The target is Plasmid maintenance system killer, from Pseudomonadota.

Target sequence: MIVSFADPETELIWSGRRSRKLPSDIQGVALRKLRLLNQARVLGDLRVPPGNRLEALRADRQGQHSIRINDQWRICFVWDDRGPINVEIVDYHG

Starting binder sequence: QPYTEEERRRLAEFYYKFYLENERISRADRRRLRELFRAFMRSPSERSYEELLRMFDELEREEEQ

Modelled complex:
Amino acid sequence: MIVSFADPETELIWSGRRSRKLPSDIQGVALRKLRLLNQARVLGDLRVPPGNRLEALRADRQGQHSIRINDQWRICFVWDDRGPINVEIVDYHG
Amino acid sequence: QPYTEEERRRLAEFYYKFYLENERISRADRRRLRELFRAFMRSPSERSYEELLRMFDELEREEEQ
Repeated sequence: MIVSFADPETELIWSGRRSRKLPSDIQGVALRKLRLLNQARVLGDLRVPPGNRLEALRADRQGQHSIRINDQWRICFVWDDRGPINVEIVDYHG
Repeated sequence: QPYTEEERRRLAEFYYKFYLENERISRADRRRLRELFRAFMRSPSERSYEELLRMFDELEREEEQ
């Protein structure tokens, strides 16, 4: 189960509310992906659909993982024994 | 990194429930998802598992629209 969020907009979406700061067209998918993250038993559960594109992050996000919302947006998190911590929707302009 | 049959069944049930509960899935996609899931659970194989995973990926991509 999700333990903590790294930003208030991600927590707002998790609570079922709309964010004025995030694009409206990603918020439904983001919530569904947050629910997926909340229900995962082990990190490897998130690798099953290839579209999640589970990735271990590097550099300033060393120790984090991400799953894909779309080509531009991802959900970043740390996988802890109790569940995902520091969960955050992130703009990944690549 | 091959999954065991037990792990494949658990993951199939996990994602089946997750995608089936999405109200935006069309009636045709819902029927096909159920068919693929039941086929895998009745006779687990690499082929039936891969067909199910492809369906999950297809449903995922539709949600992104």

All structures and binding outcomes here were predicted by computer rather than measured.

The first round tested F14H, and predicted binding deteriorated relative to the starting design. F14, on the binder's first helix, had rested against target L36 and Q39. The variant could not be placed reliably, but the more polar histidine was probably a poorer partner for that surface.

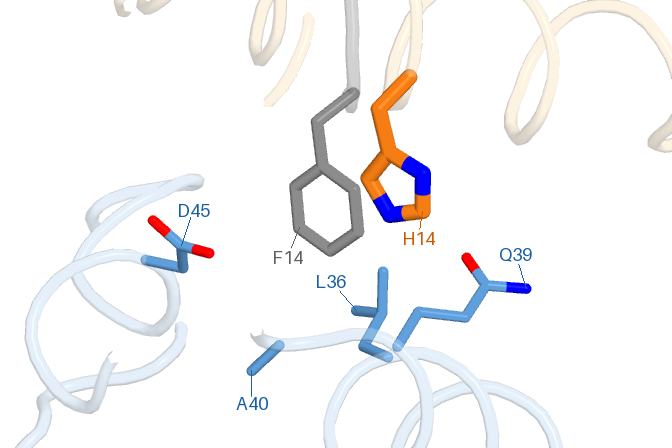
The F14H replacement near target L36, Q39, A40 and D45, with the old side chain gray, the new one orange and target residues blue. Throughout, dashed lines are the polar contacts of just the one model drawn; the text counts only contacts that most of the models share.

The Y19Q/N22D variant was predicted to engage the target far less strongly than the starting design. Binder Y19 had only grazed target R32 and P49, while binder N22 lay against that same arginine. No dependable complex emerged, and the loss could not be assigned to either replacement.

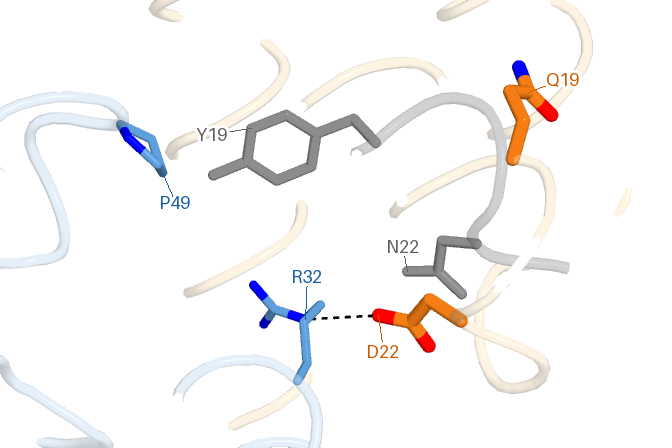
Y19Q and N22D, shown with target R32 and P49.

For D57E, on the binder's third helix, the computed outcome was about flat. Aspartate had leaned on target P50, whereas the longer glutamate hydrogen-bonded to the backbone of target G51, apparently an even trade. The starting design was kept.

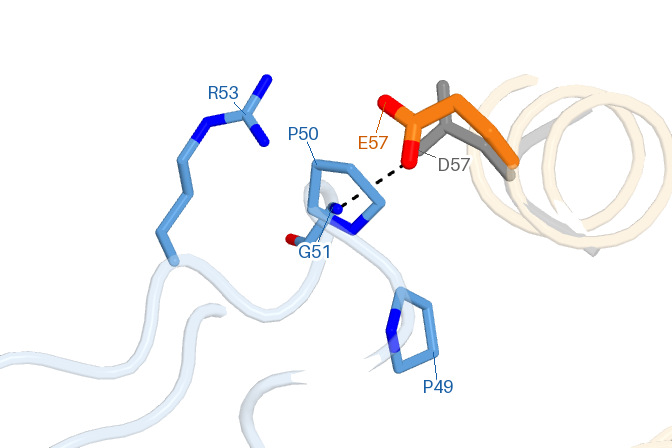
D57E, shown with target P49, P50, G51 and R53.

With R10E, predicted binding declined. Binder R10 had formed a salt bridge with target D45 while lying against target R41, despite their like charges. The variant's placement was uncertain, but reversing the charge would be expected to turn attraction to D45 into repulsion.

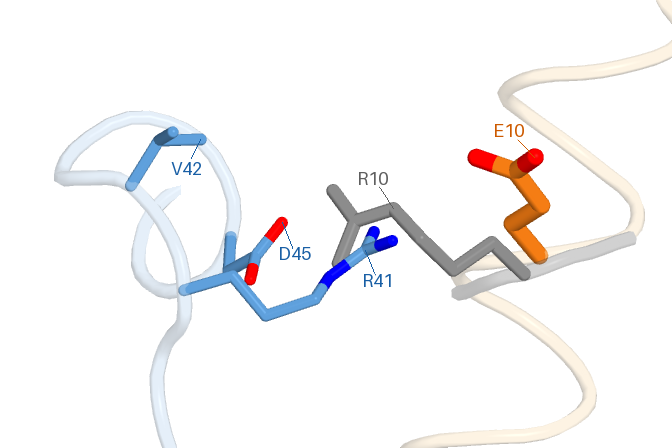
R10E, shown with target R41, V42 and D45.

The D57N variant was modelled to bind about as strongly as the starting design. Asparagine kept the contact with target P50 and added a hydrogen bond to the G51 backbone, suggesting that this position did not need a negative charge.

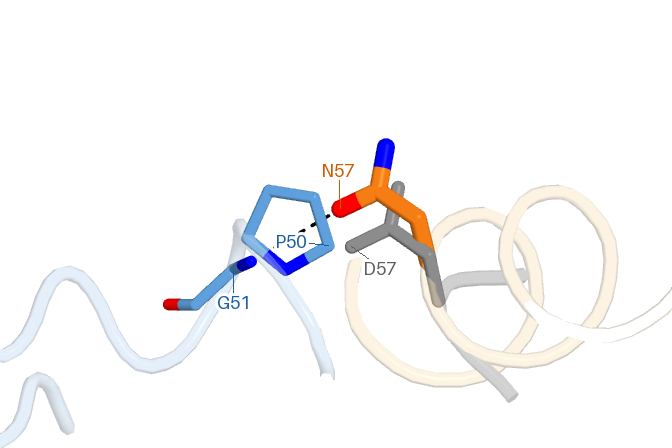
D57N, shown with target P50 and G51.

The next round paired R10E/E64D, and the computed outcome was negative. The original residues had made salt bridges, binder R10 with target D45 and binder E64 with target R68. The variant gave no reliable structure, and since R10E alone had already hurt, the effect of shortening E64 remained unclear.

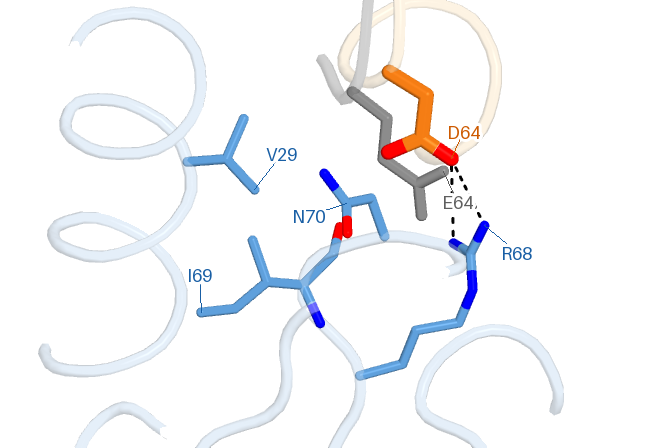
E64D, shown with target V29, R68, I69 and N70.

With F18L, predicted binding stayed essentially unchanged. Phenylalanine had contacted target R32 and L36, and leucine met R32 and R35 instead. Elsewhere, binder N22 lost its contact with target R32, while binder Y3, Y15 and F56 gained contacts. A smaller nonpolar side chain seemed tolerable, but the starting design remained the best design so far.

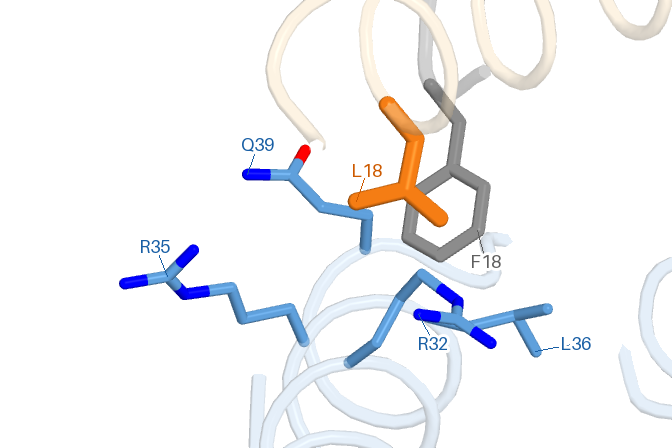
F18L, shown with target R32, R35, L36 and Q39.

The E23F variant was predicted to engage the target far more strongly than the best design so far. E23, in a binder loop, had made no lasting contact, but phenylalanine settled against target R32, and binder F18 shifted from target R32 to R35. An aromatic ring can cover an arginine's flat guanidinium group or its hydrocarbon stem, which plausibly explained the gain. E23F was carried forward.

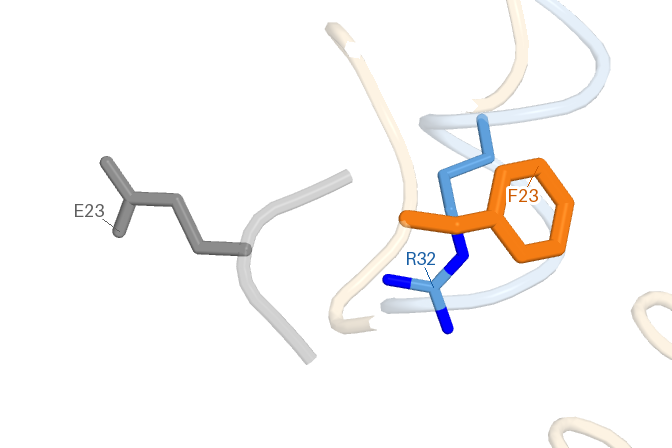
E23F beside target R32, with the old binder laid onto the new pose.

F14N, compared with this E23F design, had a negative computed outcome. Where phenylalanine had covered target L36 and Q39, asparagine only brushed Q39, and binder L11 lost contact with target V48. As with histidine, a polar side chain appeared ill suited to this patch.

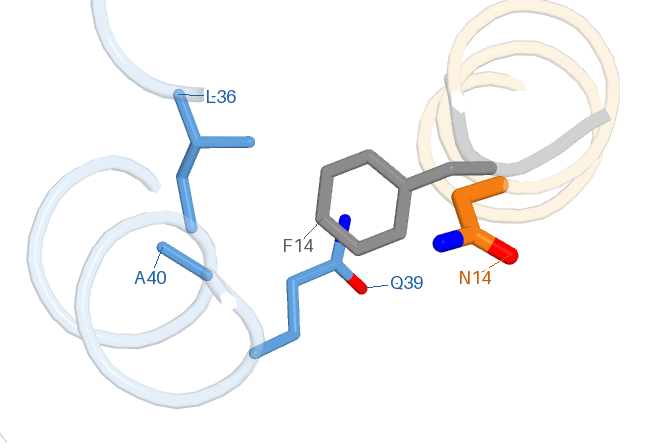
F14N, shown with target L36, Q39 and A40.

With R10D/Y15L, predicted binding deteriorated sharply. Binder D10 made no persistent contact, so the salt bridge to target D45 was gone. On the same helix, L15 still reached target V48 and P49 but lacked tyrosine's contact with target L36 and its hydrogen bond to the D45 backbone. Either replacement, or both, could have been responsible.

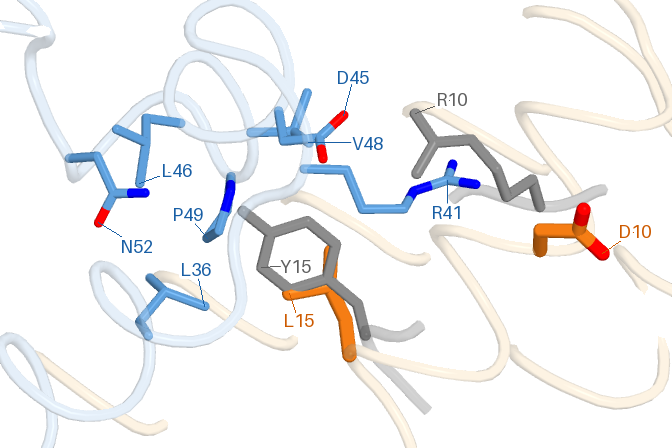
R10D and Y15L, shown with target residues including L36, R41, D45, V48 and P49.

The F14M variant was expected to bind about as strongly as the best design so far. Methionine only skimmed target L36, Q39 and D45, while binder F18 regained contact with target R32. Remaining nonpolar may have let it stand in for phenylalanine despite the looser fit. The E23F design was retained.

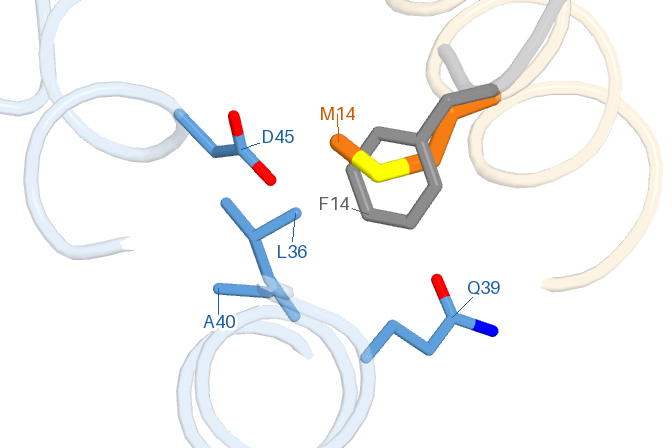
F14M, shown with target L36, Q39, A40 and D45.

For R10E/F14I, the computed outcome was strongly negative. The pair removed the arginine that bridged to target D45 and the ring that covered target L36 and Q39, and no trustworthy arrangement was found. The charge reversal probably contributed again. Branched isoleucine might also have fitted poorly, but it was not tested alone.

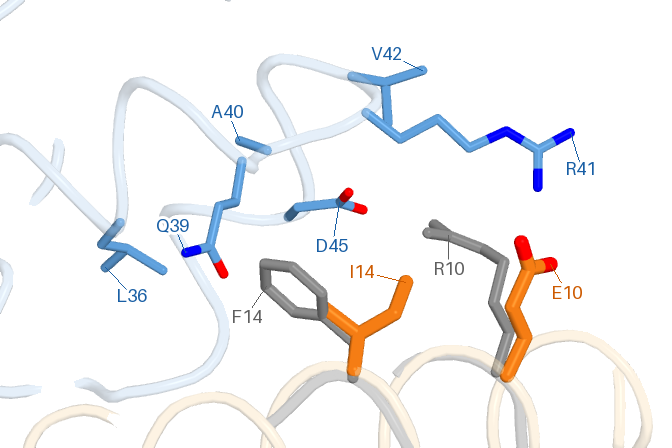
R10E and F14I near target L36, Q39, R41 and D45, with the variant laid onto the earlier design's pose.

With Y15P/N22A, predicted binding fell steeply. Binder Y15 had nestled against target L36, V48 and P49 and hydrogen-bonded to the D45 backbone, whereas binder N22 only lightly touched target R32 and R35. Proline would remove the tyrosine contacts and could distort the first helix. That was a likely cause, though the variant's structure was uncertain and the replacements were not separated.

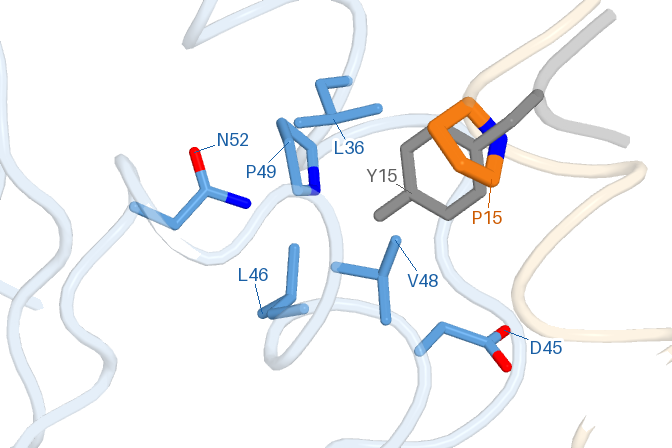
Y15P, shown with target residues including L36, D45, V48 and P49.

The D57F/E64K variant was predicted to engage the target less strongly than the best design so far. Binder F57 rested on target P50, which aspartate had only grazed in the E23F design. Binder K64, however, put a positive charge near target R68 where there had been a salt bridge. That repulsion may have outweighed any benefit from the ring.

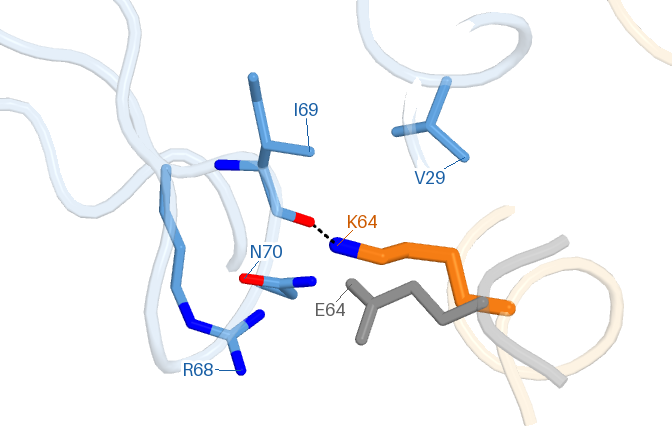
E64K, shown with target V29, R68, I69 and N70.

For F14M/Y49F, the computed outcome was strongly positive. Binder M14 contacted target Q39 but gave up L36. On the third helix, binder Y49 had brushed target V48, and F49 had no stable target contact. Meanwhile binder Q1 and Y3 picked up target R47, binder Y15 gained a hydrogen bond to the target V48 backbone, and binder L11 lost contact with V48.

Because F14M alone had been neutral, the gain pointed to Y49F, by itself or together with methionine. Direct contacts at position 49 did not explain it, although removing the hydroxyl might have changed how the binder seated. Both replacements were carried forward.

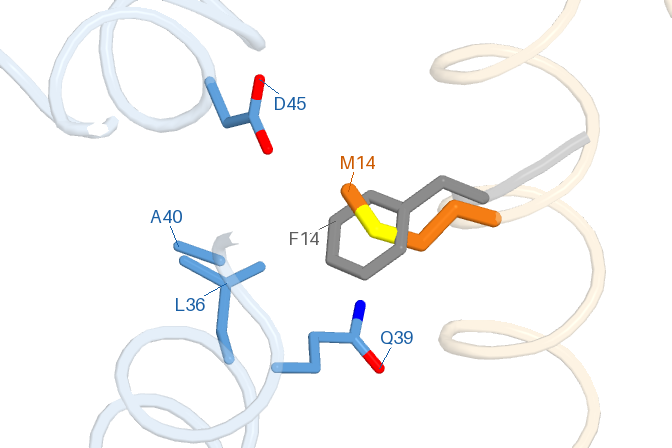
F14M, drawn beside target L36, Q39, A40 and D45.

With N22M, predicted binding weakened relative to this new best design so far. Binder N22 had lain against target R32 and hydrogen-bonded to R35. Methionine touched both arginines but lost that bond, and binder F18 lost contact with target Q39. The polar amide seemed more useful here than added nonpolar bulk.

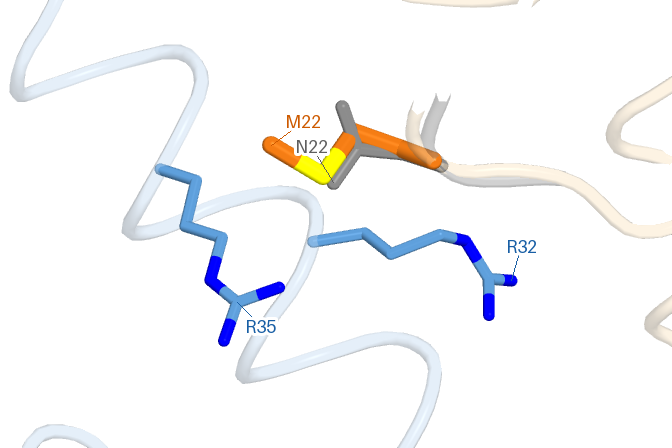
N22M, shown with target R32 and R35.

The best design overall carried F14M/E23F/Y49F and was predicted to bind far better than the start.

Final binder sequence: QPYTEEERRRLAEMYYKFYLENFRISRADRRRLRELFRAFMRSPSERSFEELLRMFDELEREEEQ

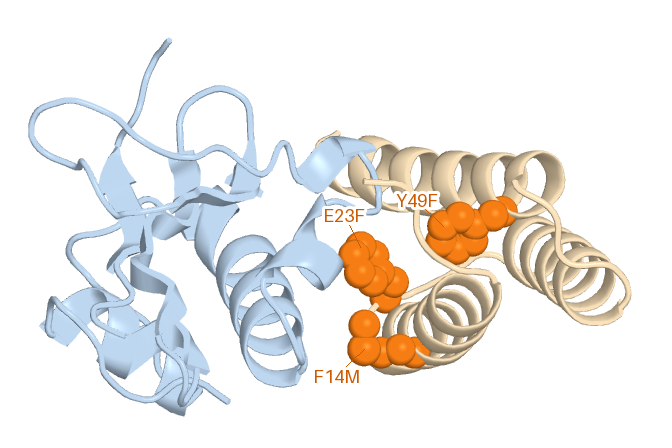
The whole final complex, with the target pale blue, the binder pale orange and the side chains of F14M, E23F and Y49F as orange spheres.

Taken together, the predictions favored a binder that covered the target's nonpolar L36, V48, P49 and P50 and matched the charges around them. Binder Y15 combined ring contacts with hydrogen bonds to the target backbone, supported by binder F18, L53 and F56. The preferred side chains were an aromatic ring at binder position 23 against target R32, asparagine at 22 for target R35, and phenylalanine or methionine at 14. Phenylalanine at 49 was favored alongside M14. Position 18 tolerated leucine, and position 57 accepted aspartate, glutamate or asparagine.

The favored design also kept salt bridges from binder R10, E60, E63 and E64 to target D45, K33, R32 and R68, respectively, although E60 and E63 were never varied. The predictions argued against an acidic residue at binder position 10, polar residues at 14 and methionine at 22. On the weaker evidence of paired replacements, they also disfavored leucine or proline at 15 and a positive charge at 64.